Client: I have a nanobody aimed at an acyl carrier protein from an Alphaproteobacteria bacterium.

Target: MSDIKDRVKDILAEECAVDRAALTNEARLDDVGISSVDMVQVIFAIEEEFGISIGDGDIGLEIETVGEVTDAVAKVIADAKAGA

Starting design: QVQLQESGGGLVQAGGSLRLSCAKSGRGYTIIAMGWFRQAPGKEREFVAAIDWDDGSTNYADSVKGRFTILRDKGMNTAYLQMNSLEPEDTAVYYCAALARRDDTGKWTMFWGQGTQVTVSS

This is the structural model for those sequences.
């Protein structure tokens, strides 16, 4: 669903107190001020919103940009629905 | 493979203190950050506190700021939550969470503890 990625960006903005307009796909997480402690809260919020468990290796590998986070989360959700 | 062992919960009177511990065991992962969430009966699980494993920077929910302190011991792979000035509204199951990177792939994942009950009586 294309709005999953938009919802993930909403969660990032809400949890990290970042301007939603700054969260372009090309934006780097560290440039917009998203920290590891922010990501703890973000991952929890994503798991709750979408009813999933973010598993081993589904987020993190060479993820540097907002677009990479949203792509990774969308893949996890798609994989969870396919296995359900 | 990775387990989070929580301890330190229990029953305490309002105004009292408790200290929770969460130790990561298992190989193959490096801790990036650890934190606590809590869930009161009939409510959704909510964020309490988190700490960055490398630089020690912290974040707290507004409801606990100034009363709770999160600490880490890198050598013991253990986080602590010092809870002071406890109120009945702090009554909840407290869940430890660890954000970790898999050493062989670099991929991130989140691990959860089993939860420990904290009950604050008035």
């Amino acid at each position: 669903m294309s709005d999953i990625k938009d919802r993930v960006k909403d969660i990032l903005a809400e949890e990290c107190a970042v301007d939603r307009a700054a969260l372009t796909n090309e934006a780097r997480l560290d440039d917009v001020g998203i920290s590891s402690v922010d990501m703890v809260q973000v991952i929890f919020a994503i798991e709750e919103e979408f009813g999933i468990s973010i598993g081993d290796g589904d987020i993190g590998l060479e993820i540097e940009t907002v677009g990479e986070v949203t792509d990774a989360v969308a893949k996890v959700i798609a994989d969870a629905k396919a296995g359900a | 493979q990775v387990q989070l062992q929580e301890s330190g919960g229990g029953l305490v009177q309002a105004g009292g203190s408790l200290r929770l511990s969460c130790a990561k065991s298992g190989r193959g992962y490096t801790i990036i950050a650890m934190g606590w969430f809590r869930q009161a009966p009939g409510k959704e699980r909510e964020f309490v506190a988190a700490i960055d494993w490398d630089d020690g920077s912290t974040n707290y929910a507004d409801s606990v700021k100034g009363r709770f302190t999160i600490l880490r011991d890198k050598g013991m792979n253990t986080a602590y939550l010092q809870m002071n000035s406890l109120e009945p509204e702090d009554t909840a199951v407290y869940y430890c969470a660890a954000l970790a990177r898999r050493d062989d792939t670099g991929k991130w994942t989140m691990f959860w503890g089993q939860g420990t009950q904290v009950t604050v009586s008035s």

How does it sit?

Consultant: All structures and binding outcomes here are computed, with no experiment behind them. Numbering runs sequentially along each chain, not by an antibody scheme. The binder covers a helical stretch of the target from Ser36 to Glu47 and the loop that follows. Framework residues Phe37, Arg45 and Trp112 gather around the target's Phe44, with Trp112 also hydrogen-bonding to its Glu47. CDR3 spans helix and loop, while CDR1 and CDR2 meet the target's Ser36.

Client: The first mutant has Ala33 to Glu in CDR1, with Leu99 to Phe and Lys107 to Met in CDR3. The old residues touch, respectively, the target's Ser36, Met39 and Val40, and Gly57 and Leu61. Stronger, weaker or unchanged?

Consultant: Predicted to be much weaker. Glu33 hydrogen-bonds to the target's backbone and Phe99 reaches its Ile43, but binder contacts from Tyr29, Ala50 and Met110 are lost. The larger side chains may crowd the helix.

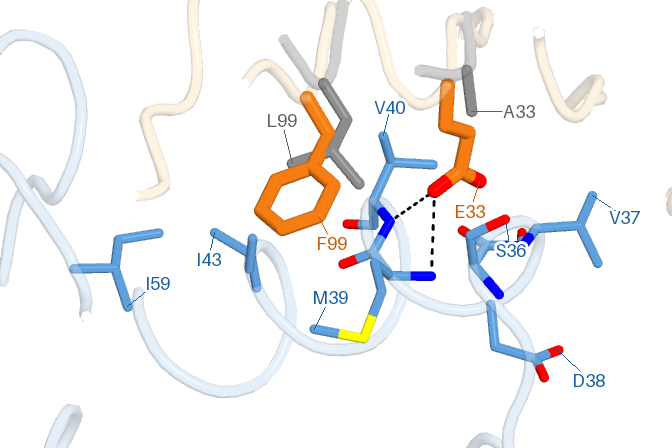
Ala33 to Glu and Leu99 to Phe near the target's Ser36, Met39 and Val40, with old side chains gray, new ones orange and target residues blue. These views use one predicted model apiece and draw its polar contacts as dashes; only those that persist from model to model count as bonds in the text.

Client: What do Tyr29 to Asn, Ile51 to Phe and Asp52 to Thr do to affinity? Tyr29 hydrogen-bonds to the target's Asp56, Ile51 grazes its Val37, and Asp52 hydrogen-bonds to its Ser36.

Consultant: They sharply reduce predicted affinity, leaving no reliable placement. Removing those hydrogen-bonding side chains could be responsible.

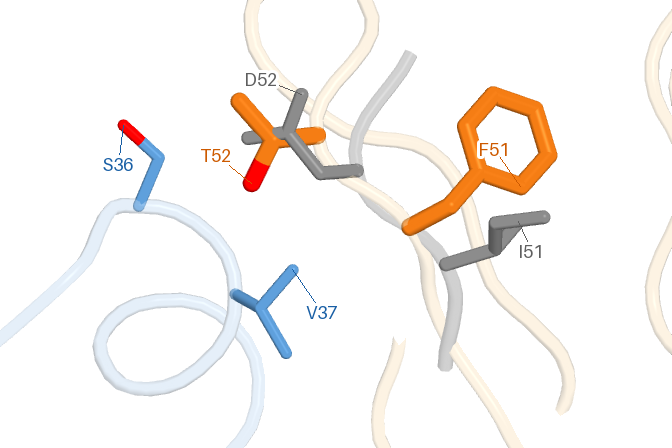
Asp52 to Thr and Ile51 to Phe beside the target's Ser36 and Val37.

Client: Asn59 brushes the target's Val37 and Gln41. Leu99 and Trp108 meet its Met39, and Trp108 bonds backbone to backbone with its Ile59. With Asn59 to Tyr, Leu99 to Thr and Trp108 to Met, does binding go down?

Consultant: Yes, predicted binding drops steeply, and the arrangement becomes uncertain. Smaller side chains may cover the target's Met39 less well.

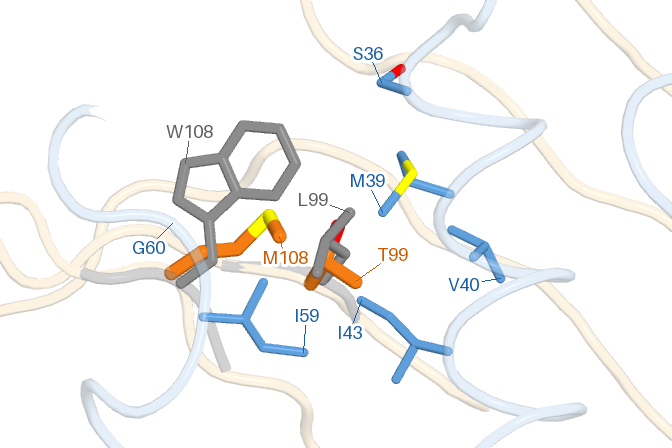
Trp108 to Met and Leu99 to Thr, overlaid on the earlier pose, near the target's Met39 and Ile59.

Client: Do Ala33 to Gly, Asn59 to Glu and Gly106 to Ile reduce affinity? Ala33 and Asn59 sit as before, and Gly106 skims the target's Gly60 and Leu61.

Consultant: Yes, predicted affinity falls greatly. Gly33 loses the target's Ser36. Glu59 hydrogen-bonds to its Gln41 but lies close to its Asp38, so repulsion between acids may contribute.

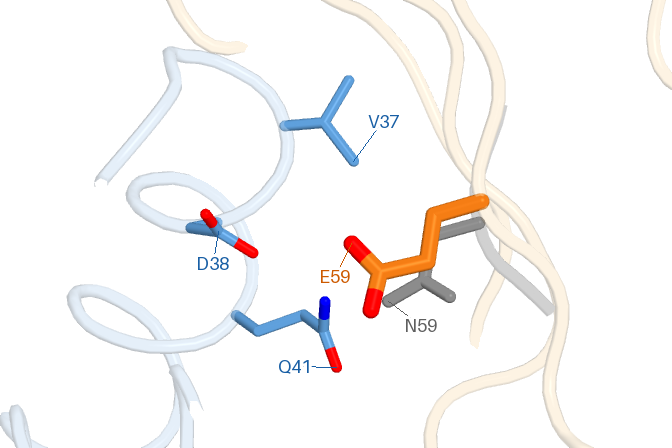
Asn59 to Glu beside the target's Val37, Asp38 and Gln41.

Client: What would you expect from Ala100 to Asp, Asp103 to Tyr and Thr109 to Lys? Only Thr109 has a steady contact, with the target's Asp56.

Consultant: Probably weaker binding. Lys109 lies against the target's Gly60 without forming a salt bridge, and the binder's Trp112 loses its bond to the target's Glu47. The other mutations stay off the target but might reshape CDR3.

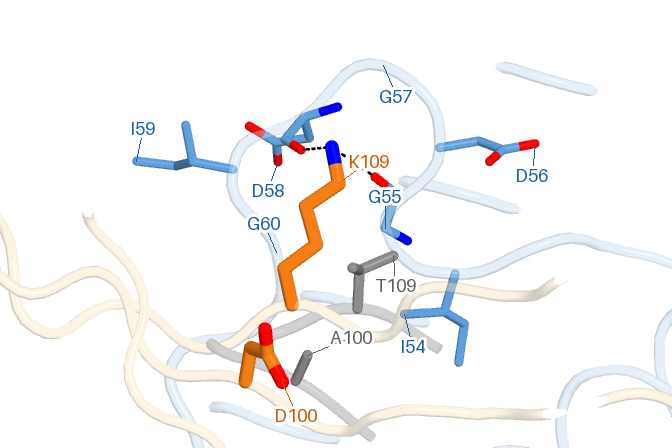
Thr109 to Lys and Ala100 to Asp, with the target's loop from Ile54 to Gly60.

Client: Do Asp52 to Ile, Thr109 to Ile and Met110 to Ile damage the interface? Asp52 and Thr109 meet the target's Ser36 and Asp56, and Met110 rests on its Val40, Ile43 and Phe44.

Consultant: Yes, binding likely suffers badly, with no dependable pose. Ile52 has no side-chain hydrogen bond to offer, and the shorter Ile110 may fit that hydrophobic patch poorly.

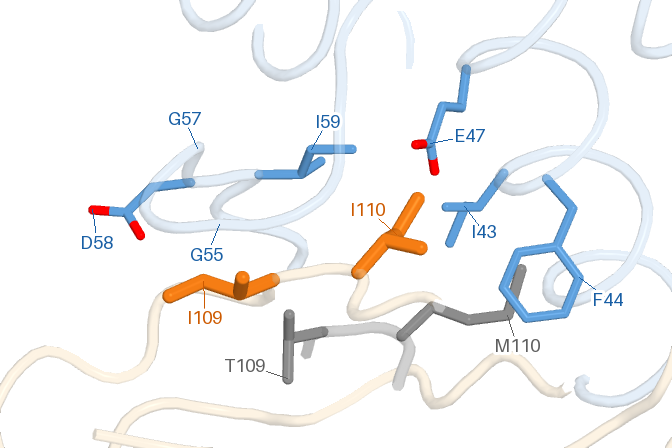
Met110 to Ile and Thr109 to Ile near the target's Ile43, Phe44 and Gly57.

Client: Ser57 just reaches the target's Val37, and Thr109 and Met110 sit as before. Are Ser57 to Arg, Thr109 to Tyr and Met110 to Phe stronger, weaker or unchanged?

Consultant: Predicted to be stronger, so this becomes the best design so far. Phe110 lies against the target's Val40, Ile43 and Glu47, Tyr109 meets its Gly60, and Arg57 stays peripheral. The rings plausibly cover helix and loop better, despite the loss of the binder's Tyr29 hydrogen bond.

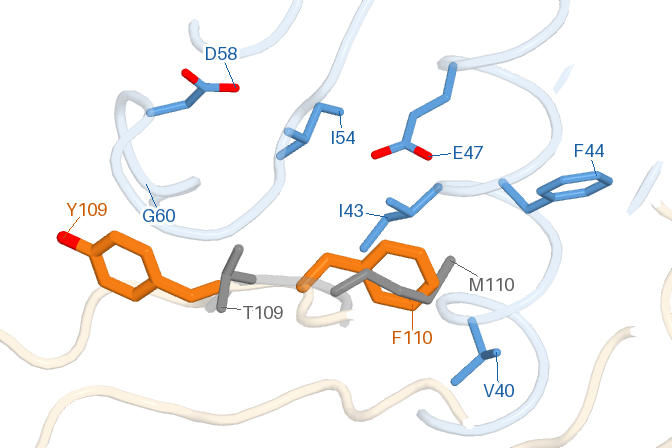
Met110 to Phe and Thr109 to Tyr with the target's Val40, Ile43, Glu47 and Gly60.

Client: From there, what do Ile51 to Phe, Asp52 to Tyr and Tyr109 to Leu do to affinity? The old residues meet the target's Val37 (lightly), Ser36 and Gly60, respectively.

Consultant: They greatly reduce it in the prediction, and no clear binding position emerges. Every uncharged replacement for Asp52 has ended this way, though always alongside other mutations.

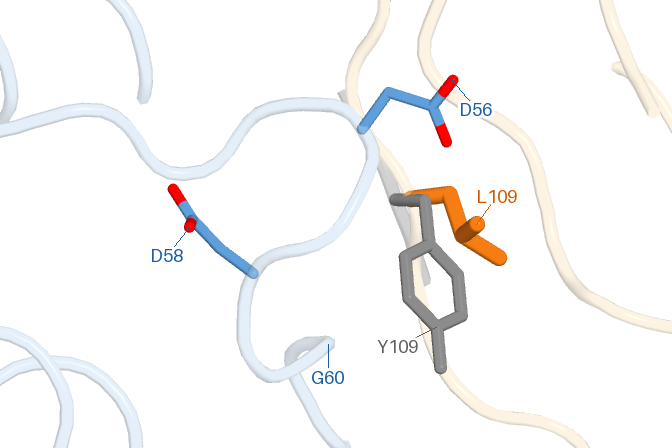
Tyr109 to Leu, overlaid on the earlier pose, near the target's Asp56, Asp58 and Gly60.

Client: Trp108 now bonds to the backbone of the target's Leu61 and touches its Ile63, next to the binder's Tyr109 and Phe110 on loop and helix. With Trp108 to Tyr, Tyr109 to Arg and Phe110 to Asn, does binding go down?

Consultant: Yes, predicted binding drops a long way. Arg109 bonds to the backbone of the target's Gly55, but Tyr108 loses the Leu61 bond and Asn110 keeps only Ile43. A small polar residue probably suits that greasy patch poorly.

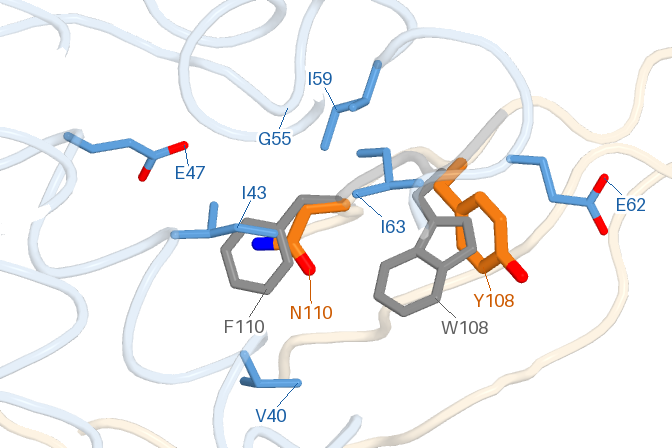
Phe110 to Asn and Trp108 to Tyr near the target's Val40, Ile43 and Ile63.

Client: Do Ile51 to Met, Asn59 to Leu and Phe110 to Ile reduce affinity? Ile51 grazes the target's Val37, Asn59 now hydrogen-bonds to its Gln41, and Phe110 covers its Val40, Ile43 and Glu47.

Consultant: Yes, the predicted reduction is large. Leu59 cannot keep the hydrogen bond, Ile110 reaches only the target's Ile43, and Trp112 lets go of its Glu47. Hydrophobicity alone seems insufficient at binder position 110.

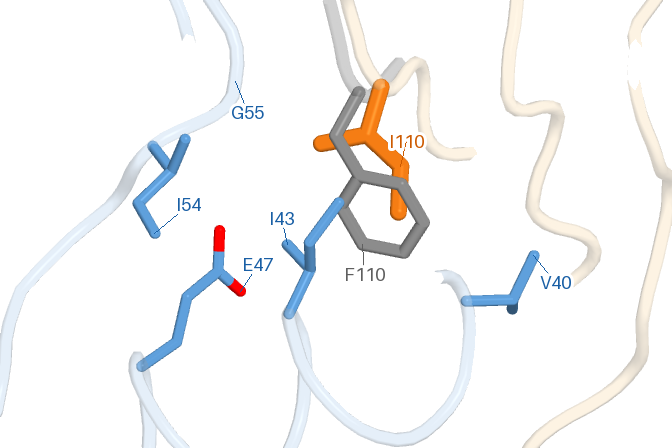
Phe110 to Ile beside the target's Val40, Ile43 and Glu47.

Client: What would you expect from Ala50 to Ser, Tyr109 to His and Phe111 to Leu? Ala50 touches the target's Val37 and Val40, Tyr109 its Gly60, and Phe111 nothing consistently.

Consultant: Probably weaker binding. Ser50 keeps only the target's Val37, and His109 shifts to its Gly57. A polar group beside valines and a smaller ring on the loop may each cost something.

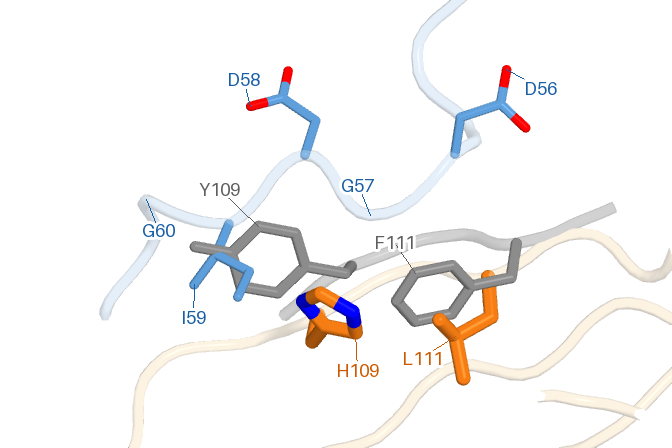
Tyr109 to His and Phe111 to Leu along the target's Asp56 to Gly60.

Client: Do Asp52 to Glu, Lys107 to Leu and Trp108 to Thr damage the interface? The old residues engage the target's Ser36, Glu62, and Leu61 and Ile63, respectively.

Consultant: No, binding likely benefits, making this the best design so far. Glu52 keeps the bond to the target's Ser36, Thr108 keeps the backbone bond to its Leu61, and Leu107 touches its Gly60 and Glu62. The binder's Tyr109 now stretches along the target's Gly57 to Gly60, suggesting a snugger fit between the loops.

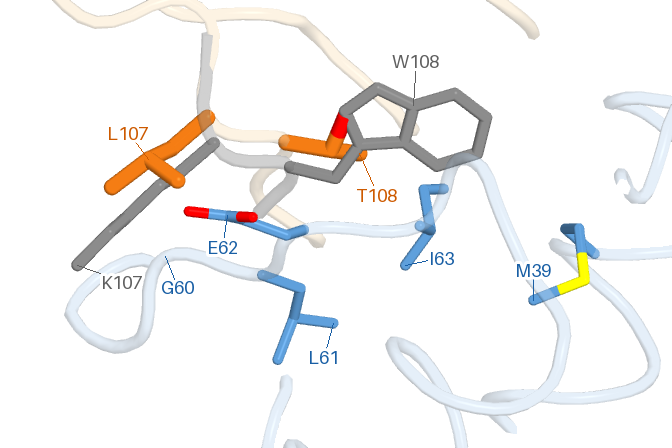
Trp108 to Thr and Lys107 to Leu with the target's Gly60 to Ile63.

Client: Building on that, take Asp55 to Gly, Arg57 to His and Thr108 to Phe. Asp55 has no steady partner, Arg57 skims the target's Ser35 and Val37, and Thr108 holds its Leu61 and Ile63. Stronger, weaker or unchanged?

Consultant: Predicted to be stronger, and now the best design so far. Phe108 keeps the same partners, and the binder's Leu99 joins it at the target's Ile63. Gly55 and His57 contribute little contact. Better burial of Ile63 could help, as could removing an acid near an acidic target.

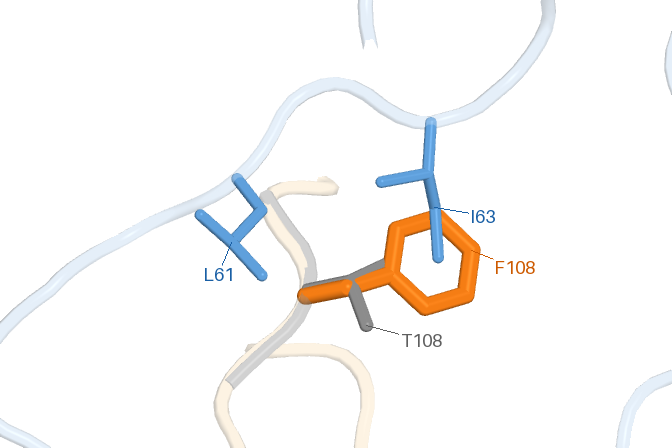
Thr108 to Phe beside the target's Leu61 and Ile63.

Client: What do Glu52 to Asp, Leu107 to Thr and Phe108 to Trp do to affinity? Glu52 now only brushes the target's Ser36 and Val37, Leu107 touches its Gly60 and Glu62, and Phe108 holds its Leu61 and Ile63.

Consultant: They reduce predicted affinity, although Asp52 and Thr107 gain hydrogen bonds to the target's Ser36 and Glu62. Trp108 keeps its partners, but the binder's Leu99 loses the target's Ile63. That hydrophobic contact may be worth more than the added bonds.

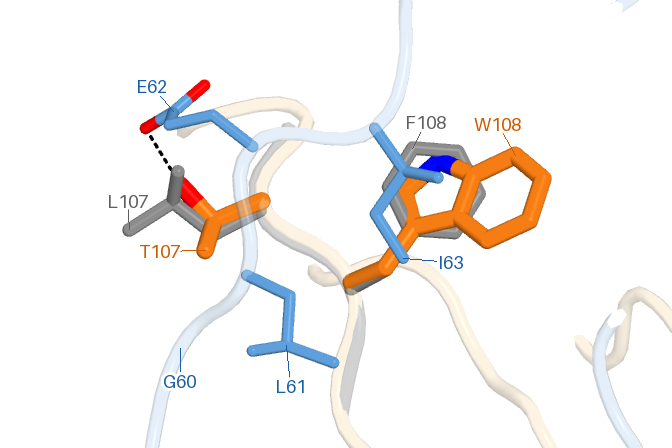
Phe108 to Trp and Leu107 to Thr with the target's Gly60 to Ile63.

Client: With Leu99 to Phe, Phe110 to Gly and Phe111 to Gln, does binding go down? Leu99 meets the target's Ile63, Phe111 its Gly57, and Phe110 its Val40, Ile43 and Gly55, with a backbone bond to Gly57.

Consultant: Yes, predicted binding falls heavily. Phe99 moves onto the target's Met39, Ile43 and Ile59, Gly110 makes just a backbone bond to its Asp56, and Phe108 loses its Leu61 bond. Removing the rings probably unseats CDR3, and a new salt bridge from Arg102 to the target's Asp58 does not compensate.

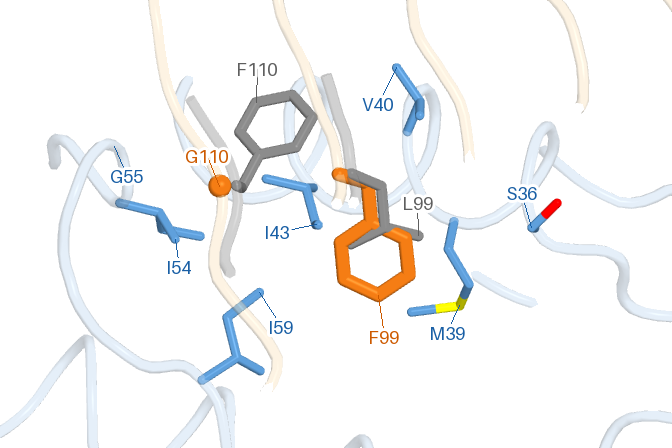
Phe110 to Gly and Leu99 to Phe near the target's Met39, Val40, Ile43 and Ile59.

Client: Do Leu99 to Pro, Phe108 to Val and Tyr109 to Lys reduce affinity? Leu99 and Phe108 share the target's Ile63, and Tyr109 lines its Gly57 to Gly60.

Consultant: Yes, the predicted loss is severe, with no trustworthy pose. Proline may distort the base of CDR3 while the other mutations strip away aromatic surface.

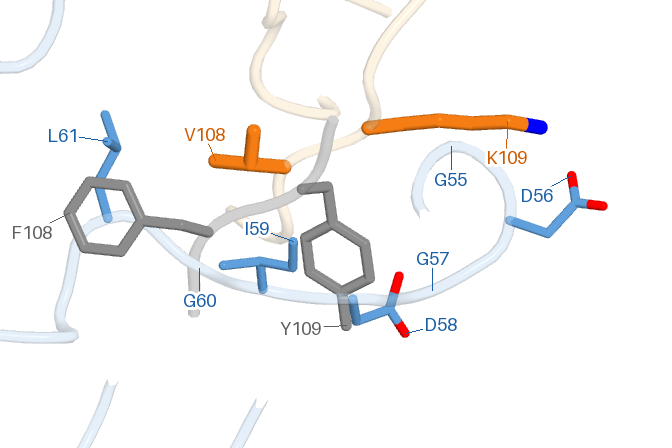
Tyr109 to Lys and Phe108 to Val along the target's Gly55 to Leu61.

Client: What would you expect from Ile32 to Asp, Phe108 to Ala and Tyr109 to Leu? Ile32 grazes the target's Ser36, while the two rings lie along its Gly57 to Ile63.

Consultant: Probably weaker binding. Asp32 gains a backbone hydrogen bond to the target's Ser36, and Ala108 still holds its Leu61 and Ile63, but Leu109 misses its Asp58 and Gly60. Thinner coverage of the loop may explain it.

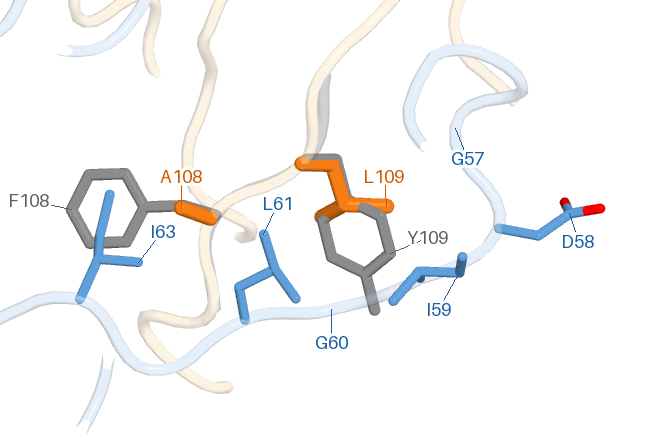
Tyr109 to Leu and Phe108 to Ala with the target's Gly57, Ile59, Leu61 and Ile63.

Client: Which design is best overall?

Consultant: The one carrying Asp52 to Glu, Asp55 to Gly, Ser57 to His, Lys107 to Leu, Trp108 to Phe, Thr109 to Tyr and Met110 to Phe. Its interface is confidently modelled, and its predicted binding far exceeds the start's.

Final design: QVQLQESGGGLVQAGGSLRLSCAKSGRGYTIIAMGWFRQAPGKEREFVAAIEWDGGHTNYADSVKGRFTILRDKGMNTAYLQMNSLEPEDTAVYYCAALARRDDTGLFYFFWGQGTQVTVSS

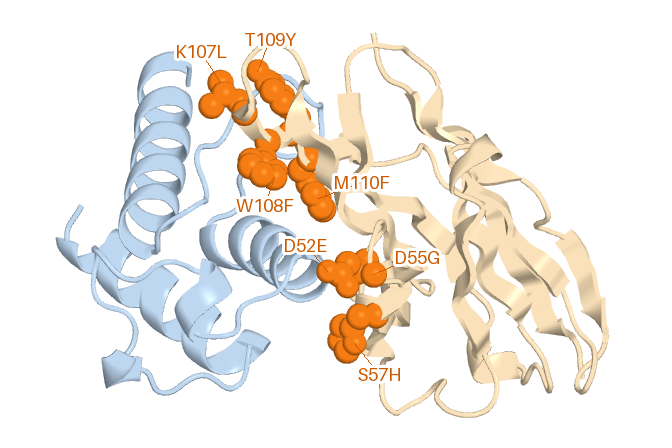
The whole final complex, target pale blue and binder pale orange, with side chains that differ from the start as orange spheres.

Client: So what does this target want?

Consultant: Mutations came in groups, so individual credit is inferred. The predictions favor hydrophobic cover on the target's helix: Phe110 over its Val40 and Ile43, with Phe37, Arg45 and Trp112 around its Phe44. Hydrogen bonds from Asn59 to the target's Gln41 and Trp112 to its Glu47 flank that patch.

Along the target's loop, they favor backbone bonds from binder positions 108, 110 and 112 to Leu61, Gly57 and Gly55. Tyr109 lines that loop, Leu107 meets its Gly60 and Glu62, and Leu99 and Phe108 share its Ile63, although position 108 also accommodates Thr.

They favor keeping an acid at binder position 52, and disfavor replacing Leu99 or Tyr109, putting small or branched residues at 110, or placing an acid beside the target's Asp38. Extra hydrogen bonds or salt bridges do not appear to repay lost hydrophobic fit.